# Designing a Nanobody Against TssD, One Replacement at a Time

The target is TssD, a type VI secretion system tube protein from Algoriphagus; the sequence used may be one domain of it.

Target (TssD): MSQFILLTLASSRQGNIAGSVVKAGFEGLIEVFSTSHEIAIESSSSSIRSRFRTKHDVFAITKGIDKATVLLYDSLIRSERFSEMRLDCYSTGEDGSLSRFYSVELKDARIASIKQQLADPSLSPISELEVVSFTYGTITWLFADGSLEASGNATLLN

Starting binder (a nanobody): QVQLQESGGGLVQAGGSLRLSCAASRSTSFYYAMNWYRQPPGMQRELVATIKSPLSIKYADSVKGRFTISRDRARNTVYLQMNSLKPEDTGVYYCNAVLVGVTDLGKEDYWGQGTQVTVSS

Predicted complex (target, then binder):
């Protein structure tokens, strides 16, 4: 079973932010090679009383450096809010059929950082990759095209 | 730890075909880019092909249209189909796996021992 991740990203100022995917039906999407994200319960340092709060870390991705890269730097510099940010995870069956099994939707997302690694491509296959991190207001997880759904807010609490 | 083992090399006449295999000792899920390198006699190792996903495959210009990289995740194996082989394709071919994770991008890579490909005229 093969898997890949596609990102849909848009802002009011720029419209759809096009990446380099050429596959029919997915033209111009941004391919994501990995994600990193954590939500954890964090307790107070007070030993007499504990307060629990949810800590939302940034949502980070790896992607190729492409034409979207310049637009993302521009969005970072302007602290731009994205009007749409959605990651879709696909699996490929043995017959080549595609199934979207998992999605993450981020509302009020902004870029927090971009880290590039540029090196001699004859020495490293990752020389044209970058890590992009996002903050967000609301996160929604969807499984099996939304048959199961949950949401969370990246707000301070308790 | 990932251990990589190449196979399928050998002697072949120009115009012939070979299929190289690279078996991994454990799953190299989508967070590994899988690569083929070659080292021609007396030259530096060079990247031949990369597969990061079904949608992200790249080839060196010298092999485009003749070589095809593919990945069978169920068998933890990557293939390099080499067609229309030329004497300049002679060299030791290495399989390579590199992490593309957010926190571990490029921090670990793994190499096979290599397999000899010799193309006679």
């Amino acid at each position: 079973m093969s898997q890949f991740i596609l990102l849909t990203l848009a802002s009011s100022r720029q419209g759809n932010i096009a990446g380099s995917v050429v596959k029919a039906g997915f033209e111009g999407l941004i391919e994501v090679f990995s994600t990193s994200h954590e939500i954890a319960i964090e307790s107070s340092s007070s030993s007499i009383r504990s307060r629990f709060r949810t800590k939302h870390d940034v949502f980070a991705i790896t992607k190729g450096i492409d034409k979207a890269t310049v637009l993302l730097y521009d969005s970072l510099i302007r602290s731009e809010r994205f009007s749409e940010m959605r990651l879709d995870c696909y699996s490929t069956g043995e017959d080549g059929s595609l199934s979207r099994f998992y999605s993450v939707e981020l509302k009020d997302a902004r870029i927090a950082s971009i880290k590039q690694q540029l090196a001699d491509p004859s020495l490293s296959p990752i020389s044209e990759l970058e890590v992009v991190s996002f903050t967000y207001g609301t996160i929604t997880w969807l499984f099996a095209d939304g048959s199961l759904e949950a949401s969370g807010n990246a707000t301070l609490l308790n | 730890q990932v251990q990589l083992q190449e196979s399928g090399g050998g002697l072949v006449q120009a115009g012939g075909s070979l299929r190289l295999s690279c078996a991994a000792s454990r799953s190299t899920s989508f967070y590994y880019a899988m690569n083929w390198y070659r080292q021609p006699p007396g030259m530096q190792r060079e990247l031949v092909a990369t597969i990061k996903s079904p949608l992200s495959i790249k080839y060196a210009d010298s092999v485009k249209g003749r070589f095809t990289i593919s990945r069978d995740r169920a068998r933890n194996t990557v293939y390099l189909q080499m067609n229309s082989l030329k004497p300049e394709d002679t060299g030791v071919y290495y399989c390579n796996a590199v992490l593309v994770g957010v926190t571990d991008l490029g921090k670990e890579d793994y190499w096979g021992q290599g397999t000899q490909v010799t193309v006679s005229s």

Structures and outcomes alike are computed, not measured: every change in binding below reflects how a structure prediction model rates that mutant's interface. Residues are numbered sequentially along each chain.

## 1. F30S and N35Y

With F30S and N35Y together, is the binder predicted to become less sticky toward the target? Both positions are in CDR1. F30 only grazes the target's Q3, I5 and F33, while N35 packs against the target's P125.

Result: Yes, it is predicted to be much less sticky, so the baseline stays. The model no longer settles on a placement it trusts, leaving no new contacts to read. Tyrosine is much bulkier than asparagine and may not fit beside P125, but F30S came along too, so the blame can't be assigned.

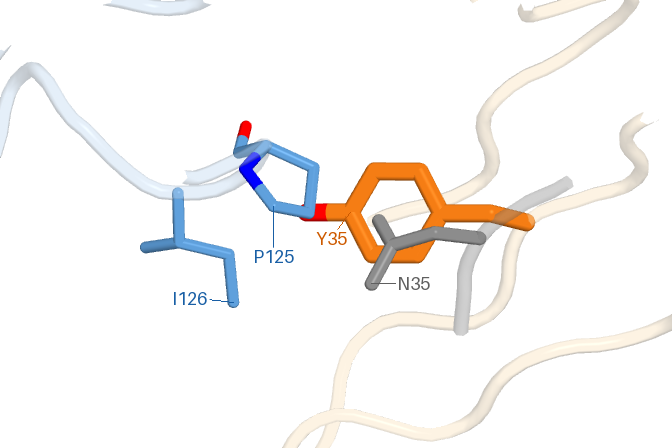
Close-up of N35Y, with the old side chain in gray, the new one in orange and the target's P125 and I126 in blue. Dashes in these pictures mark polar contacts in a single prediction; a bond that most other predictions lack is treated as absent in the text.

## 2. L55W and V100F

Is the L55W, V100F mutant worth synthesizing if the goal is a binder predicted to hold on more tightly? L55, in CDR2, packs on the target's F4, K23 and E31. V100, in CDR3, packs on L129 and makes backbone hydrogen bonds to S34 and T62.

Result: No, it is predicted to bind far worse, and the baseline stays. Again the model offers no trustworthy pose. Both replacements swap a mid-sized side chain for a large aromatic one, so crowding is a reasonable suspicion, though either could be responsible.

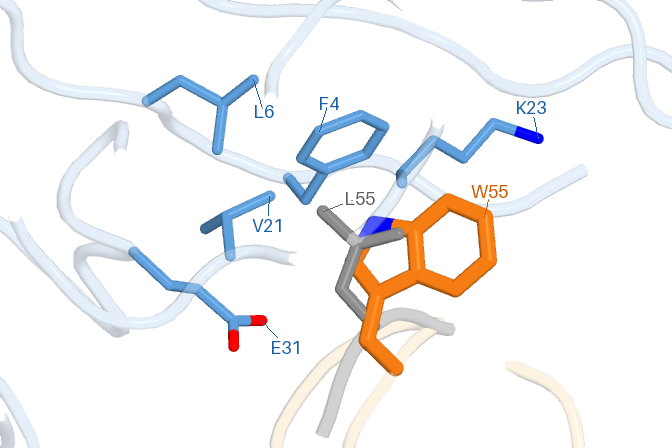
Close-up of L55W, with the target's F4, L6, V21, K23 and E31.

## 3. F30Y, Y31E and K58S

Compare the F30Y, Y31E, K58S mutant with the baseline: which is predicted to bind the target more tightly? In CDR1, F30 makes only light contact with the target, and Y31 just brushes its F33. In CDR2, K58 forms a salt bridge with the target's E128.

Result: The mutant, by a plain predicted margin, and it becomes the new baseline. The contacts don't explain why. Y30 lightly touches the target's S2 and F33, while the binder's new E31 and S58 hold no steady contact at all. A salt bridge is gone and nothing obvious replaces it.

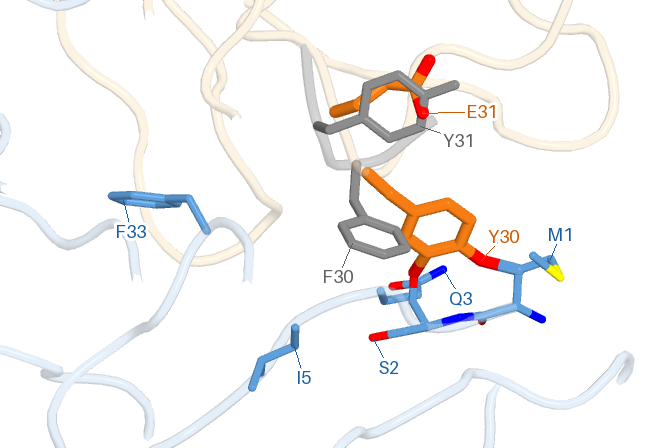
Close-up of F30Y and Y31E, with the target's M1, S2, Q3, I5 and F33.

## 4. K52I and S53H

Suppose K52I and S53H were present. Would this be a poorer predicted binder of the target? These are neighbors in CDR2. K52 packs on the target's F33 and L129, and its side chain hydrogen-bonds to the backbone of P125. S53 hydrogen-bonds to the target's E31.

Result: Yes, a far poorer one is expected, and the baseline stays. No reliable pose emerges. Histidine is considerably larger than serine and may crowd the spot beside the target's E31, but the pair doesn't show how much K52I contributes.

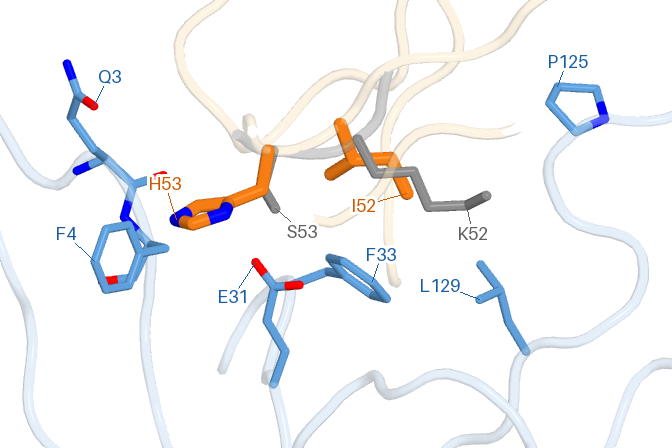
Close-up of S53H and K52I, the mutant laid onto the earlier design's pose, with the target's Q3, F4, E31, F33, P125 and L129.

## 5. S53F, L55H and G106P

If the binder carried S53F, L55H and G106P, would its predicted binding get stronger? S53 hydrogen-bonds to the target's E31, and L55 packs on F4, K23 and E31. G106, in CDR3, lightly touches the target's I126.

Result: No, it is predicted to weaken sharply instead. The baseline stays, and the model finds no pose worth trusting. Phenylalanine is bulky, and its side chain cannot hydrogen-bond to the target's E31 as serine does. That is a plausible cause, but three replacements share the blame.

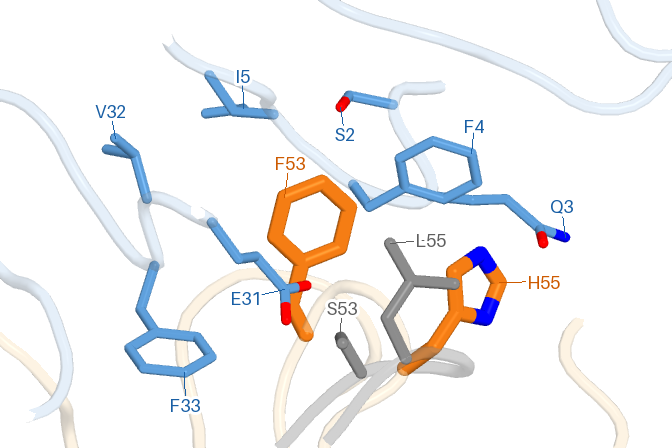
Close-up of L55H and S53F, the mutant laid onto the earlier design's pose, with the target's S2, Q3, F4, I5, E31, V32 and F33.

## 6. V102P

What does V102P do to the binder's predicted affinity for the target? V102 sits in CDR3 and packs on the target's T35, S36, A60 and I61.

Result: It raises it, plainly, according to the model, and the mutant becomes the new baseline. P102 keeps all four of those contacts and adds S34 and V131. Elsewhere, Y30 now packs on the target's I5. Proline is nonpolar and rigid, which probably suits this stretch of the target. With a single replacement, the predicted gain belongs to it.

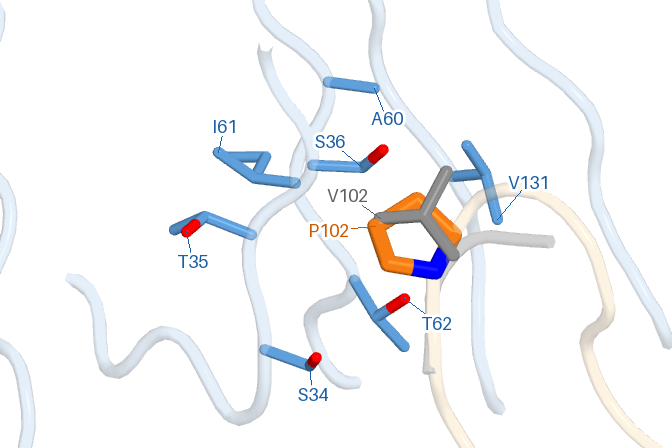
Close-up of V102P, with the target's S34, T35, S36, A60, I61, T62 and V131.

## 7. Y30G and N35L

With Y30G and N35L, is the binder predicted to become less sticky toward the target? In the current baseline, Y30 hydrogen-bonds to the target's Q3, packs on Q3 and I5, and makes a backbone hydrogen bond to S34. N35 packs on P125.

Result: No, it is predicted to be about equally sticky, and the baseline stays. G30 holds no steady contact, while L35 still packs on P125. Nearby, T50 and K52 both lose their contacts with P125. Leucine is nonpolar, a fair match for proline, and may offset some of what is lost.

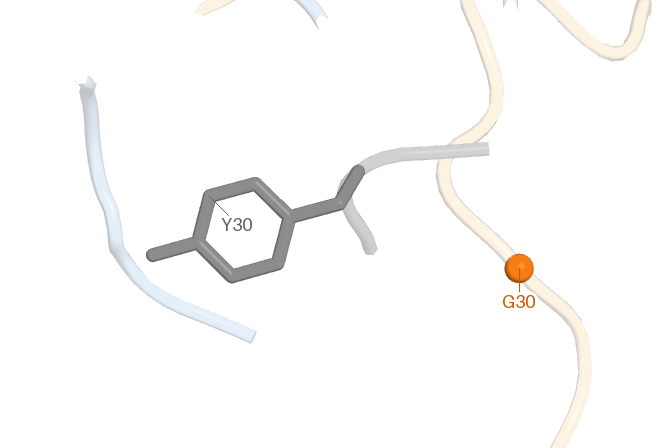
Close-up of Y30G, the old binder laid onto the new pose, with no target residue close enough to be drawn.

## 8. S56R

Is the S56R mutant worth synthesizing if the goal is stronger predicted binding? S56, in CDR2, hydrogen-bonds to the target's E31 and packs on its F33.

Result: No, it is predicted to bind far worse, so the baseline stays. The model loses its confident pose, and here only one replacement can be responsible. Arginine's positive charge ought to welcome the target's E31, so its size is the likelier problem: serine is small, and the space around it may be too.

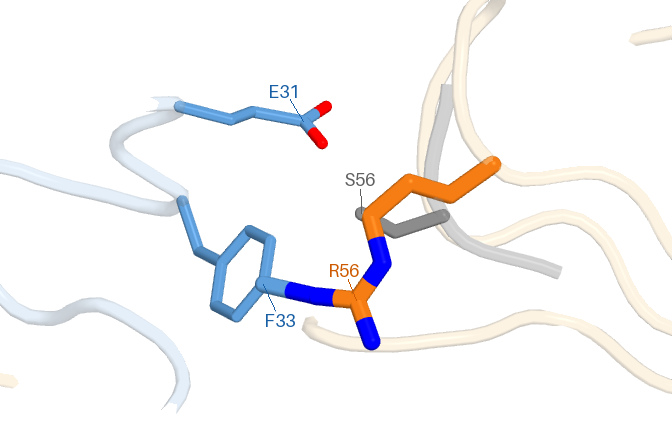
Close-up of S56R, with the target's E31 and F33.

## 9. Y30F

Compare the Y30F mutant with the baseline: which is predicted to bind the target more tightly? Y30 still has its hydrogen bond to Q3, its packing on Q3 and I5, and its backbone hydrogen bond to S34.

Result: The baseline, by a large predicted margin, so it stays. F30 loses steady contact and the whole binder shifts. Y32 now packs on the target's F33, I126 and L129, while T50 loses P125 and K52 loses both P125 and L129. The contacts at position 30 don't account for the drop, since Y30G gave up the same ones, alongside N35L, at no predicted cost.

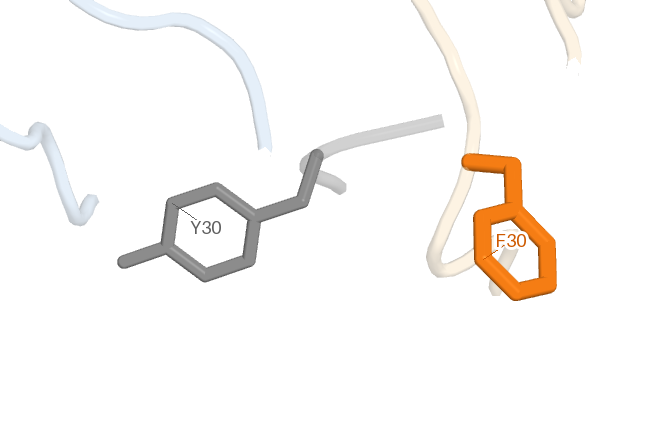
Close-up of Y30F, the old binder laid onto the new pose, with no target residue close enough to be drawn.

## 10. L99F and P102N

Suppose L99F and P102N were present. Would this be a poorer predicted binder of the target? Both are in CDR3. L99 lightly touches the target's I126, while P102 packs on S34, T35, S36, A60, I61 and V131.

Result: Yes, a far poorer one, the model suggests, and the baseline stays. F99 has no steady contact, and N102 keeps only a backbone hydrogen bond to T62. P54 gains F4 and V100 gains L129, but T50 loses P125, and L105 trades I126 for V131. Polar asparagine is probably a poor partner for A60, I61 and V131, though L99F may also contribute.

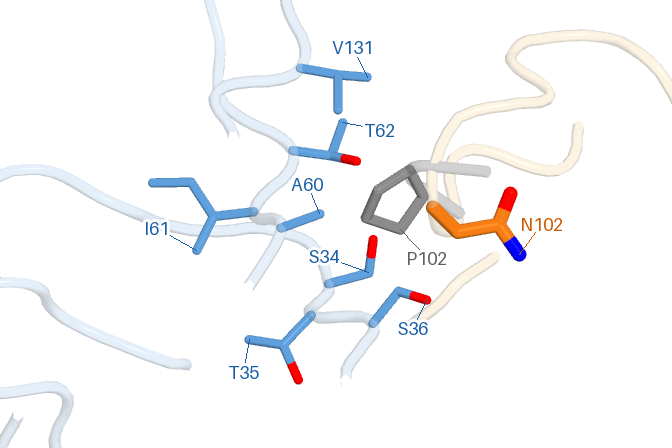
Close-up of P102N, with the target's S34, T35, S36, A60, I61, T62 and V131.

## 11. K52I and V100I

If the binder carried K52I and V100I, would its predicted binding get stronger? K52 packs on the target's F33 and L129 and hydrogen-bonds to the backbone of P125. V100 makes a backbone hydrogen bond to T62.

Result: Yes, it is predicted to get plainly stronger, and this mutant becomes the new baseline. I52 keeps F33 but gives up L129 and P125. I100 keeps the bond to T62 and now packs on F33 as well. Two nonpolar side chains against an aromatic ring is a sensible arrangement, though the credit is shared.

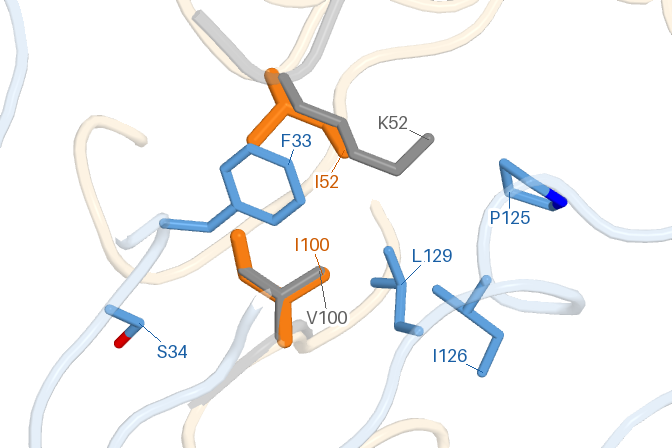
Close-up of V100I and K52I, with the target's F33, S34, P125, I126 and L129.

## 12. P102E

What does P102E do to the binder's predicted affinity for the target? P102 still packs on the target's S34, T35, S36, A60, I61 and V131.

Result: It is predicted to lower it greatly, and the baseline stays. E102 reaches only S36, packing on it and hydrogen-bonding to it. A33 and I52 pick up I126, and P54 picks up F4, but T50 loses P125, and Y30 and I100 lose their backbone hydrogen bonds. A charged side chain likely sits badly against A60, I61 and V131.

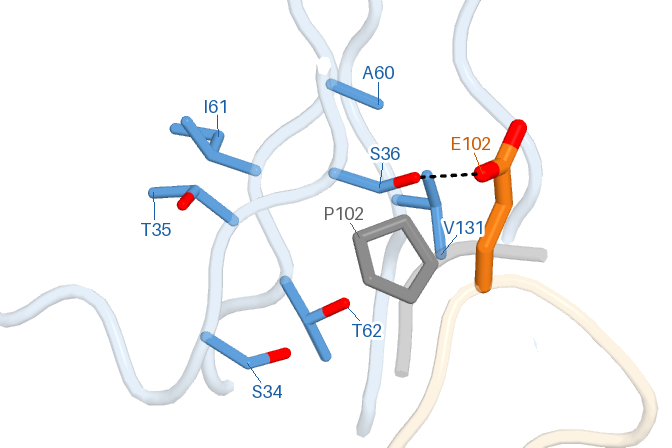
Close-up of P102E, with the target's S34, T35, S36, A60, I61, T62 and V131.

## 13. E31K

With E31K, is the binder predicted to become less sticky toward the target? The binder's own E31, in CDR1, makes no steady contact.

Result: No, it should be about equally sticky, and the baseline stays. K31 finds no steady partner either, although L105 loses its packing on L129. Reversing a charge probably matters little where the side chain isn't engaged.

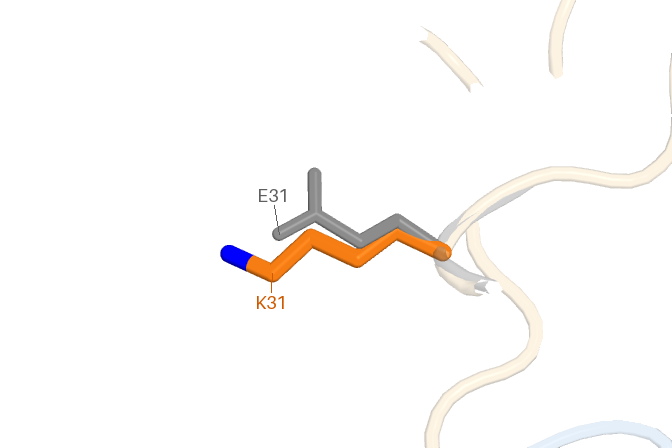
Close-up of E31K, with no target residue close enough to be drawn.

## 14. Y30L

Is the Y30L mutant worth synthesizing if the goal is a gain in predicted binding? Y30 now hydrogen-bonds to the target's S2, packs on S2 and I5, and makes a backbone hydrogen bond to S34.

Result: Probably not; predicted binding is about the same, and the baseline stays. L30 holds none of those contacts steadily, which suggests they contribute little in this design.

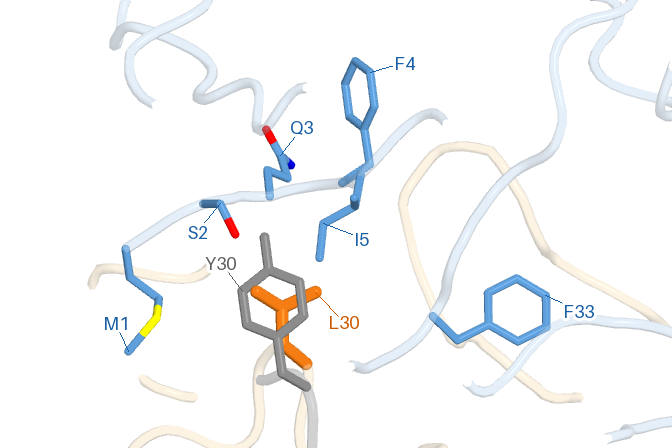
Close-up of Y30L, with the target's M1, S2, Q3, F4, I5 and F33.

## 15. Y30F and S58K

Compare the Y30F, S58K mutant with the baseline: which is predicted to bind the target more tightly? Y30 has the contacts just described, and S58 has none that are steady.

Result: Neither; the model rates them about equal, and the baseline stays. F30 packs on Q3 and I5 and keeps the backbone bond to S34. K58 forms a salt bridge with the target's E128, as opposite charges should, yet no net gain appears.

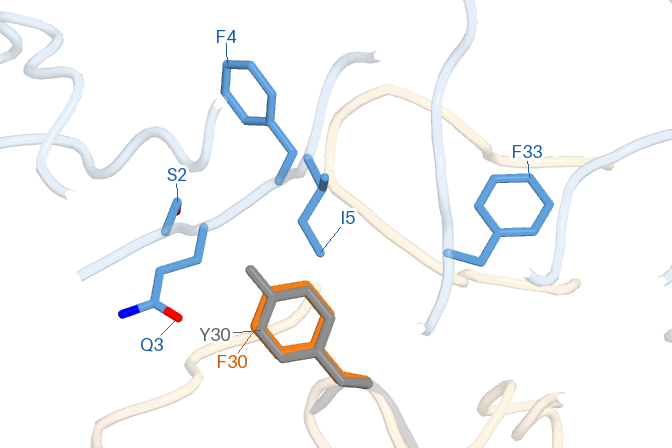
Close-up of Y30F, with the target's S2, Q3, F4, I5 and F33.

## 16. G101R, P102A and L105S

Suppose G101R, P102A and L105S were present. Would this be a poorer predicted binder of the target? All three are in CDR3. G101 lightly touches S34 and T62, P102 has its broad packing, and L105 packs on I126 and L129.

Result: Yes, a far poorer one is predicted, and the baseline stays. R101 still makes only light contact. A102 keeps T35, S36, A60 and I61 and gains backbone hydrogen bonds to S34 and T62, but S105 merely grazes Q117. Y30 and I100 lose their backbone bonds. Small, polar serine can't replace leucine's packing, a likely factor but not an isolated one.

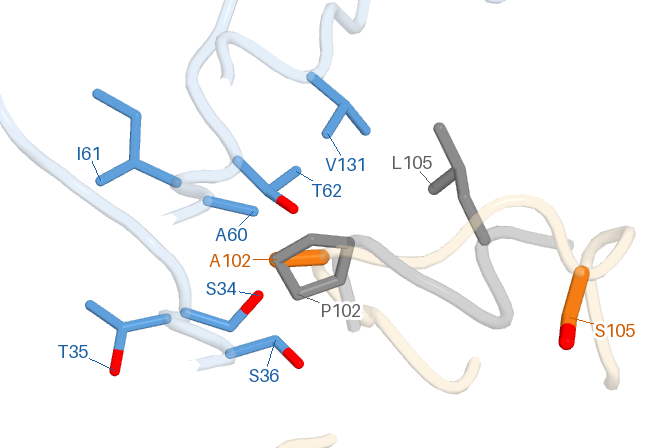
Close-up of P102A and L105S, with the target's S34, T35, S36, A60, I61, T62 and V131.

## 17. S53N, G101P and G106R

If the binder carried S53N, G101P and G106R, would its predicted binding get stronger? S53 hydrogen-bonds to the target's E31, while G101 and G106 make only light contacts, G101 with S34 and T62 and G106 with I126.

Result: No, it is predicted to weaken sharply instead, and the baseline stays. N53 keeps the bond to E31 and adds F4, P101 packs on T62 and V131, and R106 has no steady contact. The binder shifts, and Y30 and T50 lose contacts. Replacing two glycines with bulkier residues may disturb the loop, but the trial can't separate the three.

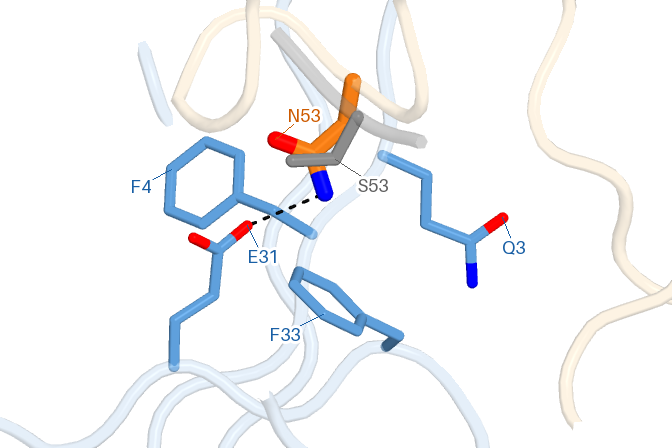
Close-up of S53N, with the target's Q3, F4, E31 and F33.

## The best design

The overall best is the mutant from trial 11, carrying F30Y, Y31E, K52I, K58S, V100I and V102P. It is predicted to bind far better than the starting design.

Final binder: QVQLQESGGGLVQAGGSLRLSCAASRSTSYEYAMNWYRQPPGMQRELVATIISPLSISYADSVKGRFTISRDRARNTVYLQMNSLKPEDTGVYYCNAVLIGPTDLGKEDYWGQGTQVTVSS

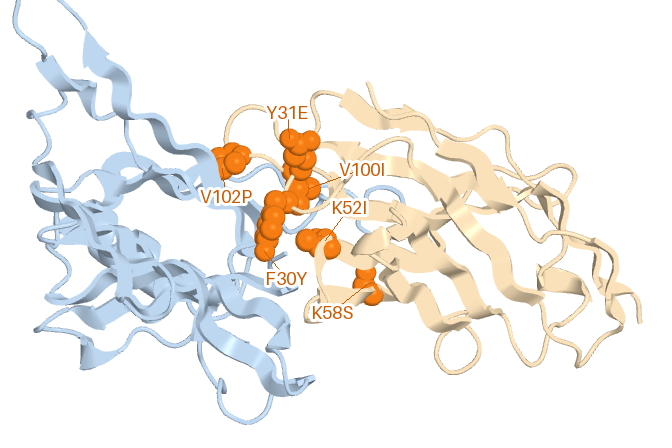
The whole final complex, with the target in pale blue, the binder in pale orange and the side chains that differ from the start as orange spheres.

## What this target wants from a binder

The predictions favor a nonpolar center in CDR3. Position 102 is the clearest case: proline is rated above valine, and glutamate alone is predicted to be very costly. Asparagine and alanine also lose there, though in company. Isoleucine at 100 and 52 looks good against the target's F33, but the two were only tested together. L105 is best kept nonpolar, with the same caution.

In CDR2, the predictions favor small, polar residues facing the target's E31. S56 should not become arginine. Every mutant that changes S53 falls far behind, always alongside other replacements, so keeping serine is the careful choice. L55 also looks worth keeping, on similarly shared evidence.

The edges appear more forgiving. Position 31 accepts glutamate or lysine, and a salt bridge from position 58 seems optional. Position 30 tolerates several side chains, although phenylalanine fares badly in one background and not in another. At 35, leucine seems acceptable beside P125, while tyrosine is doubtful.

What to avoid, then, as far as the predictions go, is charge or polarity at 102, bulk at 56, and probably bulk at 53.